# Side-chain swaps in an antibody Fv against Medicago truncatula ribonuclease H

An arginine projects from a helix at this site on ribonuclease H from Medicago truncatula, with a stretch of largely nonpolar loop nearby. The binder is an antibody Fv with a heavy chain (HC) and a light chain (LC), each numbered sequentially. All structures are predicted, and every outcome reflects a computed interface score untested by experiment.

Target sequence: MMCLSNDTWSLTRLSFYIQNSADTIKSSFQNSSATPHDRMVRWNSNNHLCHILNVDGSCSGIPTRAGYGGIIRNSAGLYLSCFSGFIADSTDILLAELTAIHRGFSIASDMGVNEMACYSDSLLSINLITGQASKYHAYAVLIQDIKDLLSSHNFSIQHCLREGNQCADFMAKFGASSNNVCFIHPSPPQDLHVLLRNDAIGTCFPRA

Starting Fv: VH: QVQLQQSGAELVKPGASVKLSCKASGYTFTWFFMNWVRQRPEQGLEWIGWIDPLLGQTQYNEKFKGKATLTTDTSSSTAYMQLSRLTSEDSAVYFCARSFDPNVPTYWGQGTLVTVSA VL: DIVMTQSPATLSVTPGDRVSLSCRASQSDDSGFHWYQQKSHESPRLLIKYAYQRESGIPSRFSGSGSGSDFTLSINSVEPEDVGVYYCQNYDDNDVTFGAGTKLELK

Predicted complex (target, then binder):
Amino acid sequence: MMCLSNDTWSLTRLSFYIQNSADTIKSSFQNSSATPHDRMVRWNSNNHLCHILNVDGSCSGIPTRAGYGGIIRNSAGLYLSCFSGFIADSTDILLAELTAIHRGFSIASDMGVNEMACYSDSLLSINLITGQASKYHAYAVLIQDIKDLLSSHNFSIQHCLREGNQCADFMAKFGASSNNVCFIHPSPPQDLHVLLRNDAIGTCFPRA
Amino acid sequence: QVQLQQSGAELVKPGASVKLSCKASGYTFTWFFMNWVRQRPEQGLEWIGWIDPLLGQTQYNEKFKGKATLTTDTSSSTAYMQLSRLTSEDSAVYFCARSFDPNVPTYWGQGTLVTVSA
Amino acid sequence: DIVMTQSPATLSVTPGDRVSLSCRASQSDDSGFHWYQQKSHESPRLLIKYAYQRESGIPSRFSGSGSGSDFTLSINSVEPEDVGVYYCQNYDDNDVTFGAGTKLELK
Repeated sequence: MMCLSNDTWSLTRLSFYIQNSADTIKSSFQNSSATPHDRMVRWNSNNHLCHILNVDGSCSGIPTRAGYGGIIRNSAGLYLSCFSGFIADSTDILLAELTAIHRGFSIASDMGVNEMACYSDSLLSINLITGQASKYHAYAVLIQDIKDLLSSHNFSIQHCLREGNQCADFMAKFGASSNNVCFIHPSPPQDLHVLLRNDAIGTCFPRA
Repeated sequence: QVQLQQSGAELVKPGASVKLSCKASGYTFTWFFMNWVRQRPEQGLEWIGWIDPLLGQTQYNEKFKGKATLTTDTSSSTAYMQLSRLTSEDSAVYFCARSFDPNVPTYWGQGTLVTVSA
Repeated sequence: DIVMTQSPATLSVTPGDRVSLSCRASQSDDSGFHWYQQKSHESPRLLIKYAYQRESGIPSRFSGSGSGSDFTLSINSVEPEDVGVYYCQNYDDNDVTFGAGTKLELK
């Protein structure tokens, strides 16, 4: 039996939302001009047998504020959780990107997730995590914590293109514009619904 | 299993300082925030602040700024709270509480009694 | 600064009663309400987070409801072990605030 709550959506409610969104997007998309396939990007849920984590960092606004965010979906691509946070005392995008990865892994571990693919649009973060980062790096402790999470779980991290990472980008900007330093959202923020819909139906976006 | 073991009771004089500890076990210390909460005799709960062991960030209740200082030692998985310039109004039980969302103190330590008496 | 007002201050009950504990915040925001139980000589225990979500291990007789600035903790059928003080909690910009508590006692 599924129950409705502020923290989660029932499968029935989410399925209904996805179906209505797909019908709307299909109608709108019929008027779009096509572009070459290698210039179109979408969020890809179909290649996974595990949970999917998308993360992003943001440095935006005047004055500049750093934030992070992410979203966890199951292997079928259905929404499970989203999180965001403001980073006090820094406007460094690399810190925001690394923090997003760490928080996402920490949440997944606390949920009991044993197998997950993480996607980040930060090649630098991925290289630091998968390579031999210097122990003198400014974020060496944070990088090592992420490596330890990877080694103690069946987690992986891979690159995604920014245009296919829109839910995570929204959450990072949401975090940067808020004062909450770490927040697991009881329900998806209202403006996230459209982005969740786009991902669920496979909407393609041109590369910028 | 998650455990938060707090330091033993303190009896101190007015004007003194005290440093309370909260030793965490059964989880990875840097993954969670640590809150501190005060409960004075026959009164409710007062939030003091939280610390992020990962990033070193802190947030304090305005009432406790200048009174409380939160620190951690990640090598020993221990959170600390120093209380300064103690008065009899600071006599209370002090709890640490772990949380992932710092605004939701979730798992609580047993509390440390601090008694400020001349 | 959020002011949390809990009512009633004390609630005397008989086992089996259905009871409701009220909590009102001075400001309406989209932050959730959390509910804690503190039994005599014990640390607080989280019961309900984000207004509705029951914490793992909490009996199903506990439930949360409400919206805006008014929230309710319900105990479907009170048991003698439920005696204690119940605190609601909200937050604003990482500033955590507890209510004064409702004492639940047996008649």

The arginine, target Arg103, initially forms a salt bridge with HC Asp52. Each variant is compared with the parent sequence, the best design up to that point. Swaps come in pairs, so reasons for an outcome are inferences. Residues without an HC or LC label belong to the target.

## 1. HC Phe32 and LC Gln53

This variant has glutamate in place of HC Phe32, which lies against Asp110, and histidine in place of LC Gln53, which has no stable target contact. It is less likely to bind, by the model, and the parent sequence stays. The prediction is too uncertain to show new contacts, but a carboxylate beside Asp110 could be repelled.

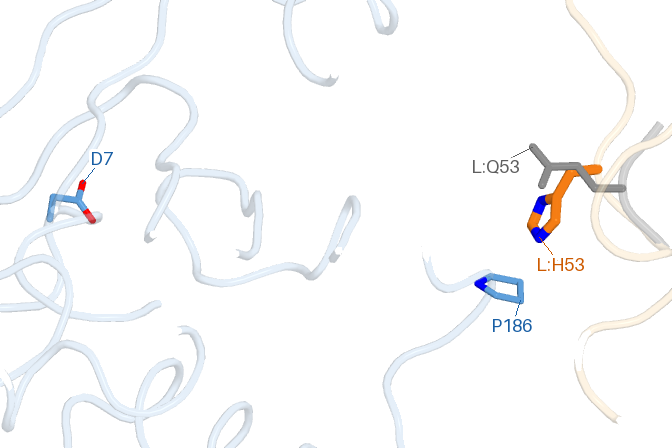
Histidine in place of LC Gln53 with target Asp7 and Pro186; close-ups show old side chains in gray, new ones in orange and target residues in blue. These views use one predicted model apiece and draw its polar contacts as dashes; some don't hold up in repeat predictions, and the text doesn't count them.

## 2. HC Thr30 and HC Leu54

Tyrosine stands in place of both HC Thr30, which hydrogen-bonds to Asp145, and HC Leu54, which rests on His102 and Leu142. The pair is inferior by the score and is dropped. No reliable binding mode emerges. Two large rings may crowd a helical surface that accommodated smaller side chains.

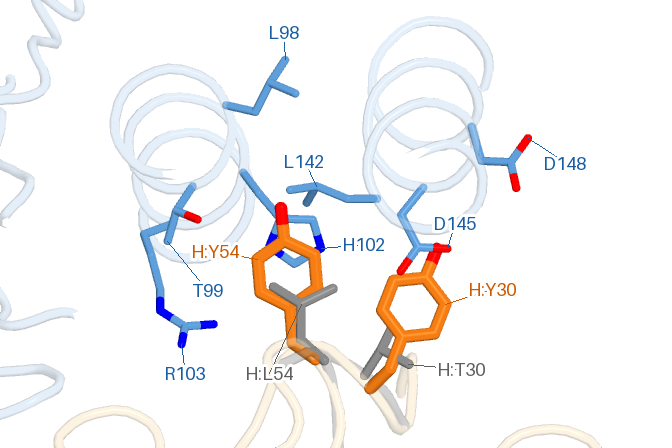
Tyrosines in place of HC Thr30 and HC Leu54, laid onto the earlier design's pose, near target His102, Leu142 and Asp145.

## 3. HC Phe33 and HC Phe100

Valine goes in place of HC Phe33, which covers Arg103, Val181 and Cys182. Tyrosine goes in place of HC Phe100, which meets Arg103, Ile107, Cys182 and Ile184. By the model, this variant is less likely to bind, and neither swap is kept. Its placement is uncertain. Valine may leave a gap, or the tyrosine hydroxyl may sit poorly among nonpolar groups.

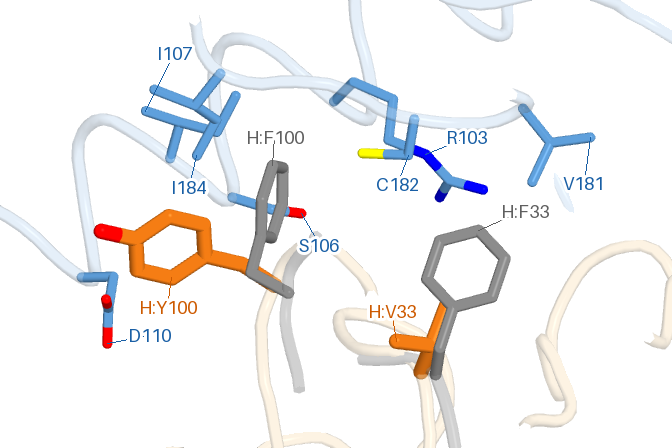
Valine in place of HC Phe33 and tyrosine in place of HC Phe100, with target Arg103, Ile107, Val181, Cys182 and Ile184.

## 4. HC Phe100 and LC Tyr91

Tryptophan in place of HC Phe100, between Ile107 and Ile184, accompanies leucine in place of LC Tyr91, which only grazes Asn180 and Phe183. The result is inferior by the score, leaving the parent sequence unchanged. The model cannot place this Fv with confidence, though the indole may simply be too bulky.

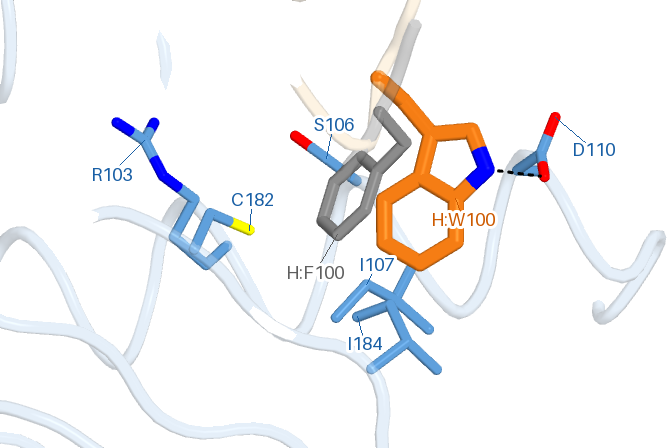
Tryptophan in place of HC Phe100, with target Arg103, Ile107, Cys182 and Ile184.

## 5. HC Phe100 and LC Asn94

Here isoleucine is in place of HC Phe100, the ring spanning Arg103, Ile107, Cys182 and Ile184. Glutamine is in place of LC Asn94, which hydrogen-bonds to the Asn179 backbone. The model finds this variant far more likely to bind, and it becomes the parent sequence.

HC Ile100 keeps Ile107 and Ile184, exchanging the other partners for Ser106 and Asp110. HC Asp101 now reaches Ile184, while HC Trp31 leaves Ser106 and Ser109. LC Gln94 loses the hydrogen bond. A compact branched side chain fitting between helix and loop is the likelier explanation, although neither swap is tested alone.

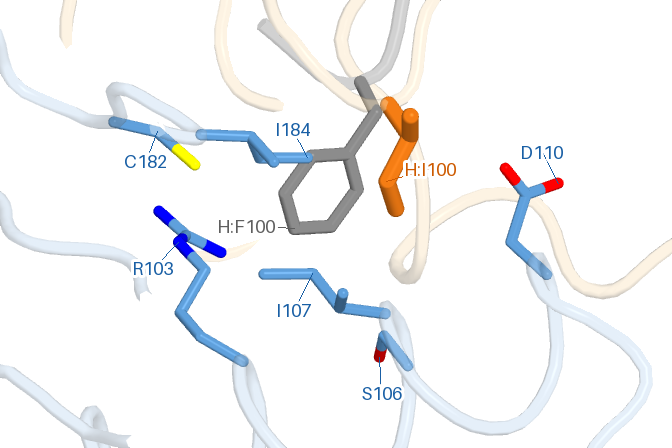
Isoleucine in place of HC Phe100, with target Ser106, Ile107, Asp110 and Ile184.

## 6. HC Gln57 and LC Tyr91

The swaps are threonine in place of HC Gln57, now against Ala88 and Val181, and glutamine in place of LC Tyr91, now against Phe183. The score is essentially unchanged, so the parent sequence stands. HC Thr57 only brushes Ala88, and LC Gln91 has no lasting contact. Both original contacts therefore seem dispensable.

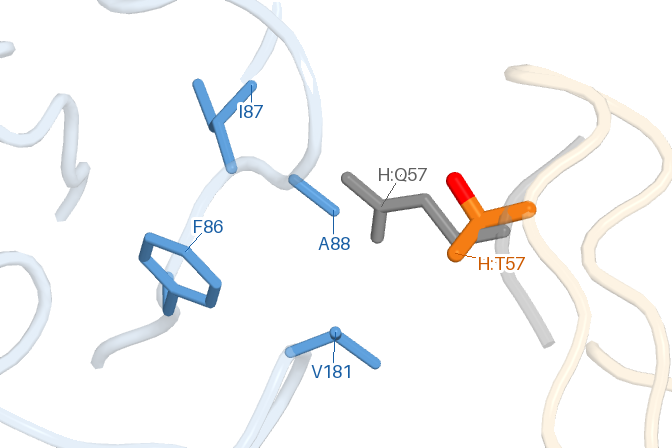
Threonine in place of HC Gln57, with target Phe86, Ile87, Ala88 and Val181.

## 7. HC Thr30 and LC Ser31

Valine in place of HC Thr30, the partner of Asp145, comes with leucine in place of LC Ser31, which lightly touches Phe183 and Pro186. This variant is far inferior by the score and is discarded.

HC Val30 merely skims His102 and Asp145, and LC Leu31 skims Pro186, although HC Trp31 regains Ser106. Valine resembles threonine in shape but lacks its hydroxyl, so the lost hydrogen bond is a plausible cause.

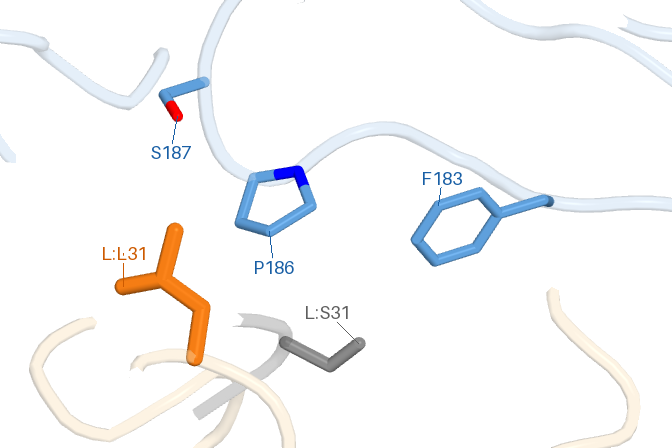
Leucine in place of LC Ser31, with target Phe183, Pro186 and Ser187.

## 8. HC Asp101 and LC Tyr91

This variant carries leucine in place of HC Asp101, which lies on Ile184, and asparagine in place of LC Tyr91, which lies on Phe183. Binding is much less likely, by the model, and the parent sequence is retained.

HC Leu101 meets Cys182 and Ile184, and LC Asn91 still meets Phe183. HC Trp31 gains Asp145 and Asp148, and LC Asp93 hydrogen-bonds to Asn180. However, HC Ile100 loses Ile184 and HC Phe32 loses Asp110. Leucine's bulk may displace its neighbours.

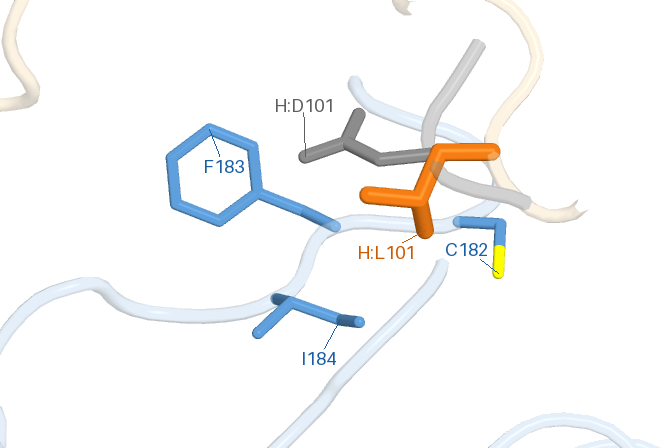
Leucine in place of HC Asp101, with target Cys182, Phe183 and Ile184.

## 9. HC Phe33 and LC Tyr91

Tyrosine is in place of HC Phe33, which touches Arg103, Val181 and Cys182, and aspartate is in place of LC Tyr91, beside Phe183. By the score, the variant is greatly inferior, and it is set aside.

HC Tyr33 retains only Cys182, LC Asp91 has no persistent partner, and HC Leu54 picks up Asp145. The added hydroxyl may push the ring off Arg103 and Val181. A charge near Phe183 could also be costly.

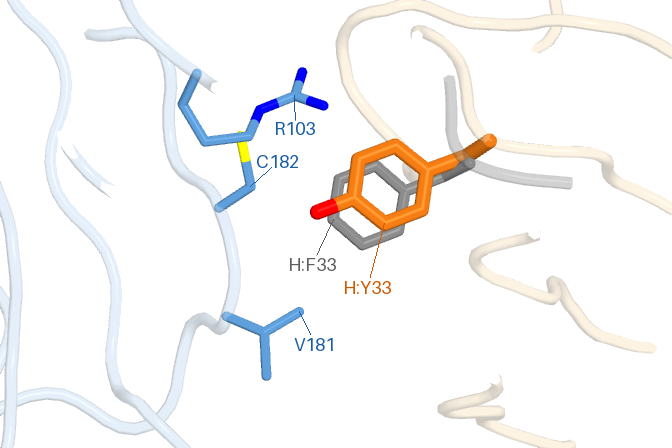
Tyrosine in place of HC Phe33, with target Arg103, Val181 and Cys182.

## 10. HC Phe32 and LC Tyr91

Tryptophan in place of HC Phe32, against Asp110, is paired with histidine in place of LC Tyr91, against Phe183. The model makes this variant less likely to bind, so it is not kept.

HC Trp32 still lies on Asp110, LC His91 makes only glancing contact with Phe183, and HC Asp101 gains a hydrogen bond to the Ile184 backbone. These contacts do not clearly explain the decline.

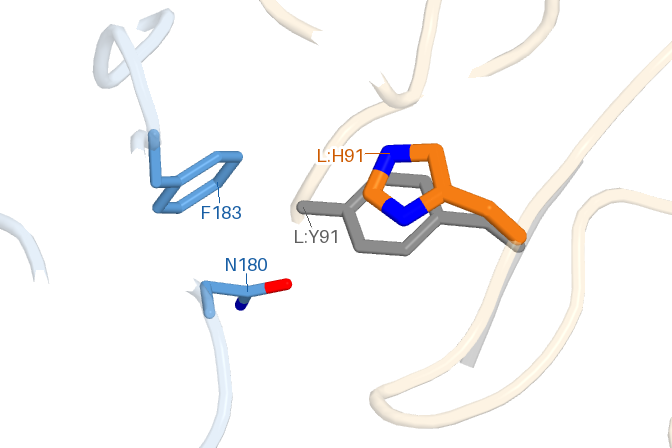
Histidine in place of LC Tyr91, with target Asn180 and Phe183.

## 11. HC Asp101 and LC Gln94

Alanine goes in place of HC Asp101, on Ile184. Asparagine, the starting residue, returns in place of LC Gln94, which scarcely reaches Asn179. The pair is superior by the score and enters the parent sequence.

HC Ala101 fits against Cys182 and Ile184. LC Asn94 hydrogen-bonds to the backbone of Asn179 and Val181, and through its own backbone to Asn180, while LC Asp93 bonds to Asn179. Alanine removes a charge from a nonpolar surface without leucine's bulk, and the shorter amide seems well matched to the loop. Either may contribute.

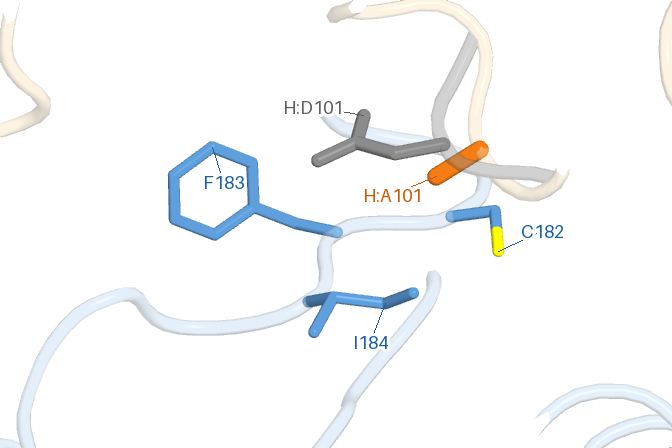
Alanine in place of HC Asp101, with target Cys182, Phe183 and Ile184.

## 12. HC Phe32 and LC Tyr91

Leucine in place of HC Phe32 and valine in place of LC Tyr91 remove the rings touching Asp110 and Phe183, respectively. The variant is about as likely to bind, by the model, and the parent sequence stays.

Neither new residue holds a contact, and HC Ile100 loses Ile184. New hydrogen bonds may compensate: HC Tyr27 to Asp110, HC Trp31 to Ser106, and HC Asn103 to the Ile184 backbone.

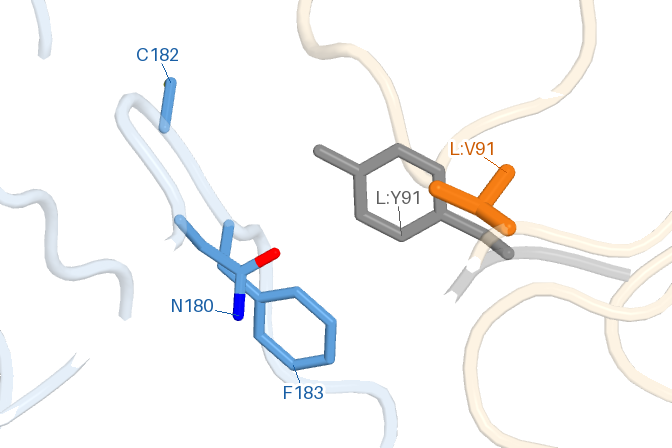
Valine in place of LC Tyr91, with target Asn180, Cys182 and Phe183.

## 13. HC Ile100 and LC Asp93

Arginine is in place of HC Ile100, which touches Ser106, Ile107, Asp110 and Ile184. Asparagine is in place of LC Asp93, which rests on and hydrogen-bonds to Asn179. The score marks this variant as inferior, and it is dropped.

HC Arg100 keeps all those partners, adding hydrogen bonds to Ser106 and a salt bridge to Asp110. LC Asn93 retains only the hydrogen bond, LC Tyr91 leaves Phe183, and LC Asn94 loses its bond to Asn180. The new polar contacts may not repay the cost of partly burying a charge, or the looser LC contacts may dominate.

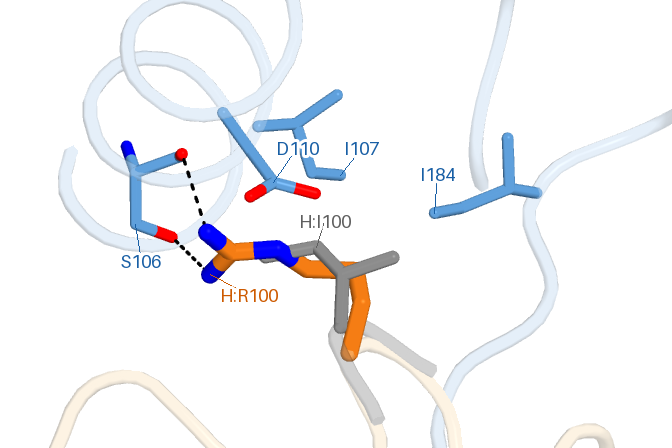
Arginine in place of HC Ile100, with target Ser106, Ile107, Asp110 and Ile184.

## 14. HC Thr30 and HC Trp31

This variant has serine in place of HC Thr30, bonded to Asp145, and alanine in place of HC Trp31, which lies on Leu149 and His153. It is more likely to bind, by the model, and both swaps are carried forward.

HC Ser30 hydrogen-bonds to both His102 and Asp145, and HC Ala31 sits on Ser106. HC Thr28 takes over Leu149, and HC Gln57 bonds to the Ala88 backbone. Trimming both side chains probably lets CDR-H1 settle against the helices while keeping its hydroxyl.

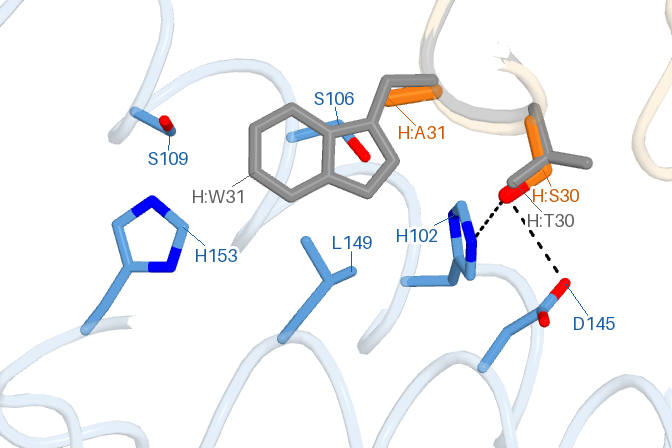
Serine in place of HC Thr30 and alanine in place of HC Trp31, with target His102, Ser106, Asp145, Leu149 and His153.

## 15. HC Gln57 and HC Pro102

Threonine in place of HC Gln57, bonded to the Ala88 backbone, joins valine in place of HC Pro102, which rests on Cys182. The score shows no real difference, and neither swap is adopted.

HC Thr57 loses contact. HC Val102, which unlike proline has a backbone NH, hydrogen-bonds to the Cys182 backbone. HC Asn103 gains Phe183 and LC Tyr91 gains Asn180. The changes may cancel, or each may matter little.

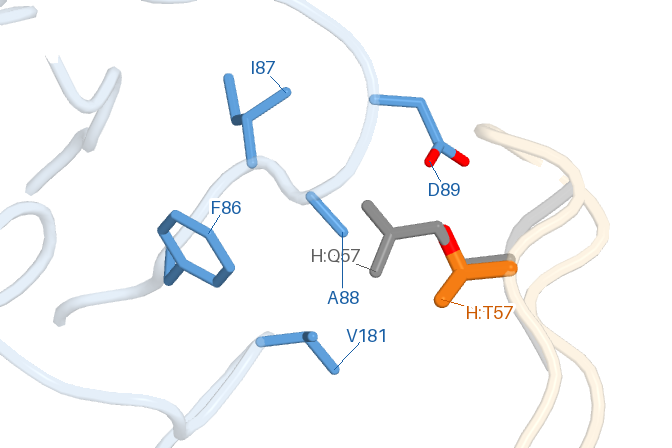
Threonine in place of HC Gln57, with target Phe86, Ala88, Asp89 and Val181.

## 16. HC Leu54 and HC Asn103

Glutamine stands in place of HC Leu54, on His102 and Leu142, and tyrosine in place of HC Asn103, which just brushes Phe183. Binding is less likely, by the model, so the parent sequence remains.

HC Gln54 keeps both partners, and HC Tyr103 lies on Phe183 and bonds to the Ile184 backbone. HC Gln57 loses its bond to Ala88. A polar amide probably suits Leu142 less well than leucine does.

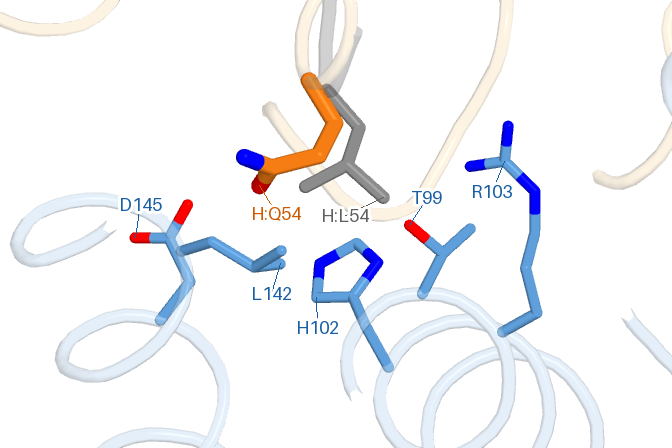
Glutamine in place of HC Leu54, with target Thr99, His102, Leu142 and Asp145.

## The resulting design

Variant 14 is the best overall, far superior to the start by the score and with a confidently predicted interface. It differs from the start at HC Ser30, Ala31, Ile100 and Ala101.

Final Fv: VH: QVQLQQSGAELVKPGASVKLSCKASGYTFSAFFMNWVRQRPEQGLEWIGWIDPLLGQTQYNEKFKGKATLTTDTSSSTAYMQLSRLTSEDSAVYFCARSIAPNVPTYWGQGTLVTVSA VL: DIVMTQSPATLSVTPGDRVSLSCRASQSDDSGFHWYQQKSHESPRLLIKYAYQRESGIPSRFSGSGSGSDFTLSINSVEPEDVGVYYCQNYDDNDVTFGAGTKLELK

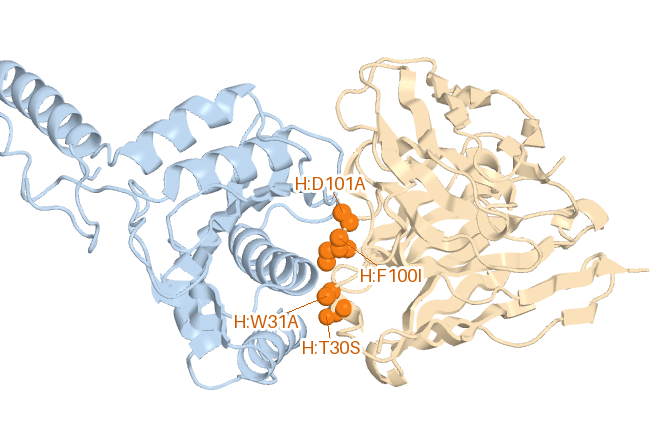
The final complex, with the target in pale blue, the binder in pale orange and side chains that differ from the start as orange spheres.

## What this target wants

Along the helices, the predictions favor a small hydroxyl at HC 30 for His102 and Asp145, alanine at HC 31, and leucine at HC 54 for Leu142. Arg103 is met by the ring of HC Phe33 and the charge of HC Asp52, although the latter is never varied.

Between helix and loop, they favor compact nonpolar residues: isoleucine at HC 100 against Ile107 and Ile184, and alanine at HC 101. Asparagine at LC 94 suits the loop backbone from Asn179 to Val181. HC 32, HC 57, HC 102 and LC 91 each tolerate some substitution.

With the caveat that every swap has a partner, the predictions disfavor larger rings or arginine at HC 100, leucine at HC 101, and losing the hydroxyl or adding bulk at HC 30. They also argue against altering HC Phe33, placing polar or aromatic side chains at HC 54, and setting a carboxylate beside Asp110.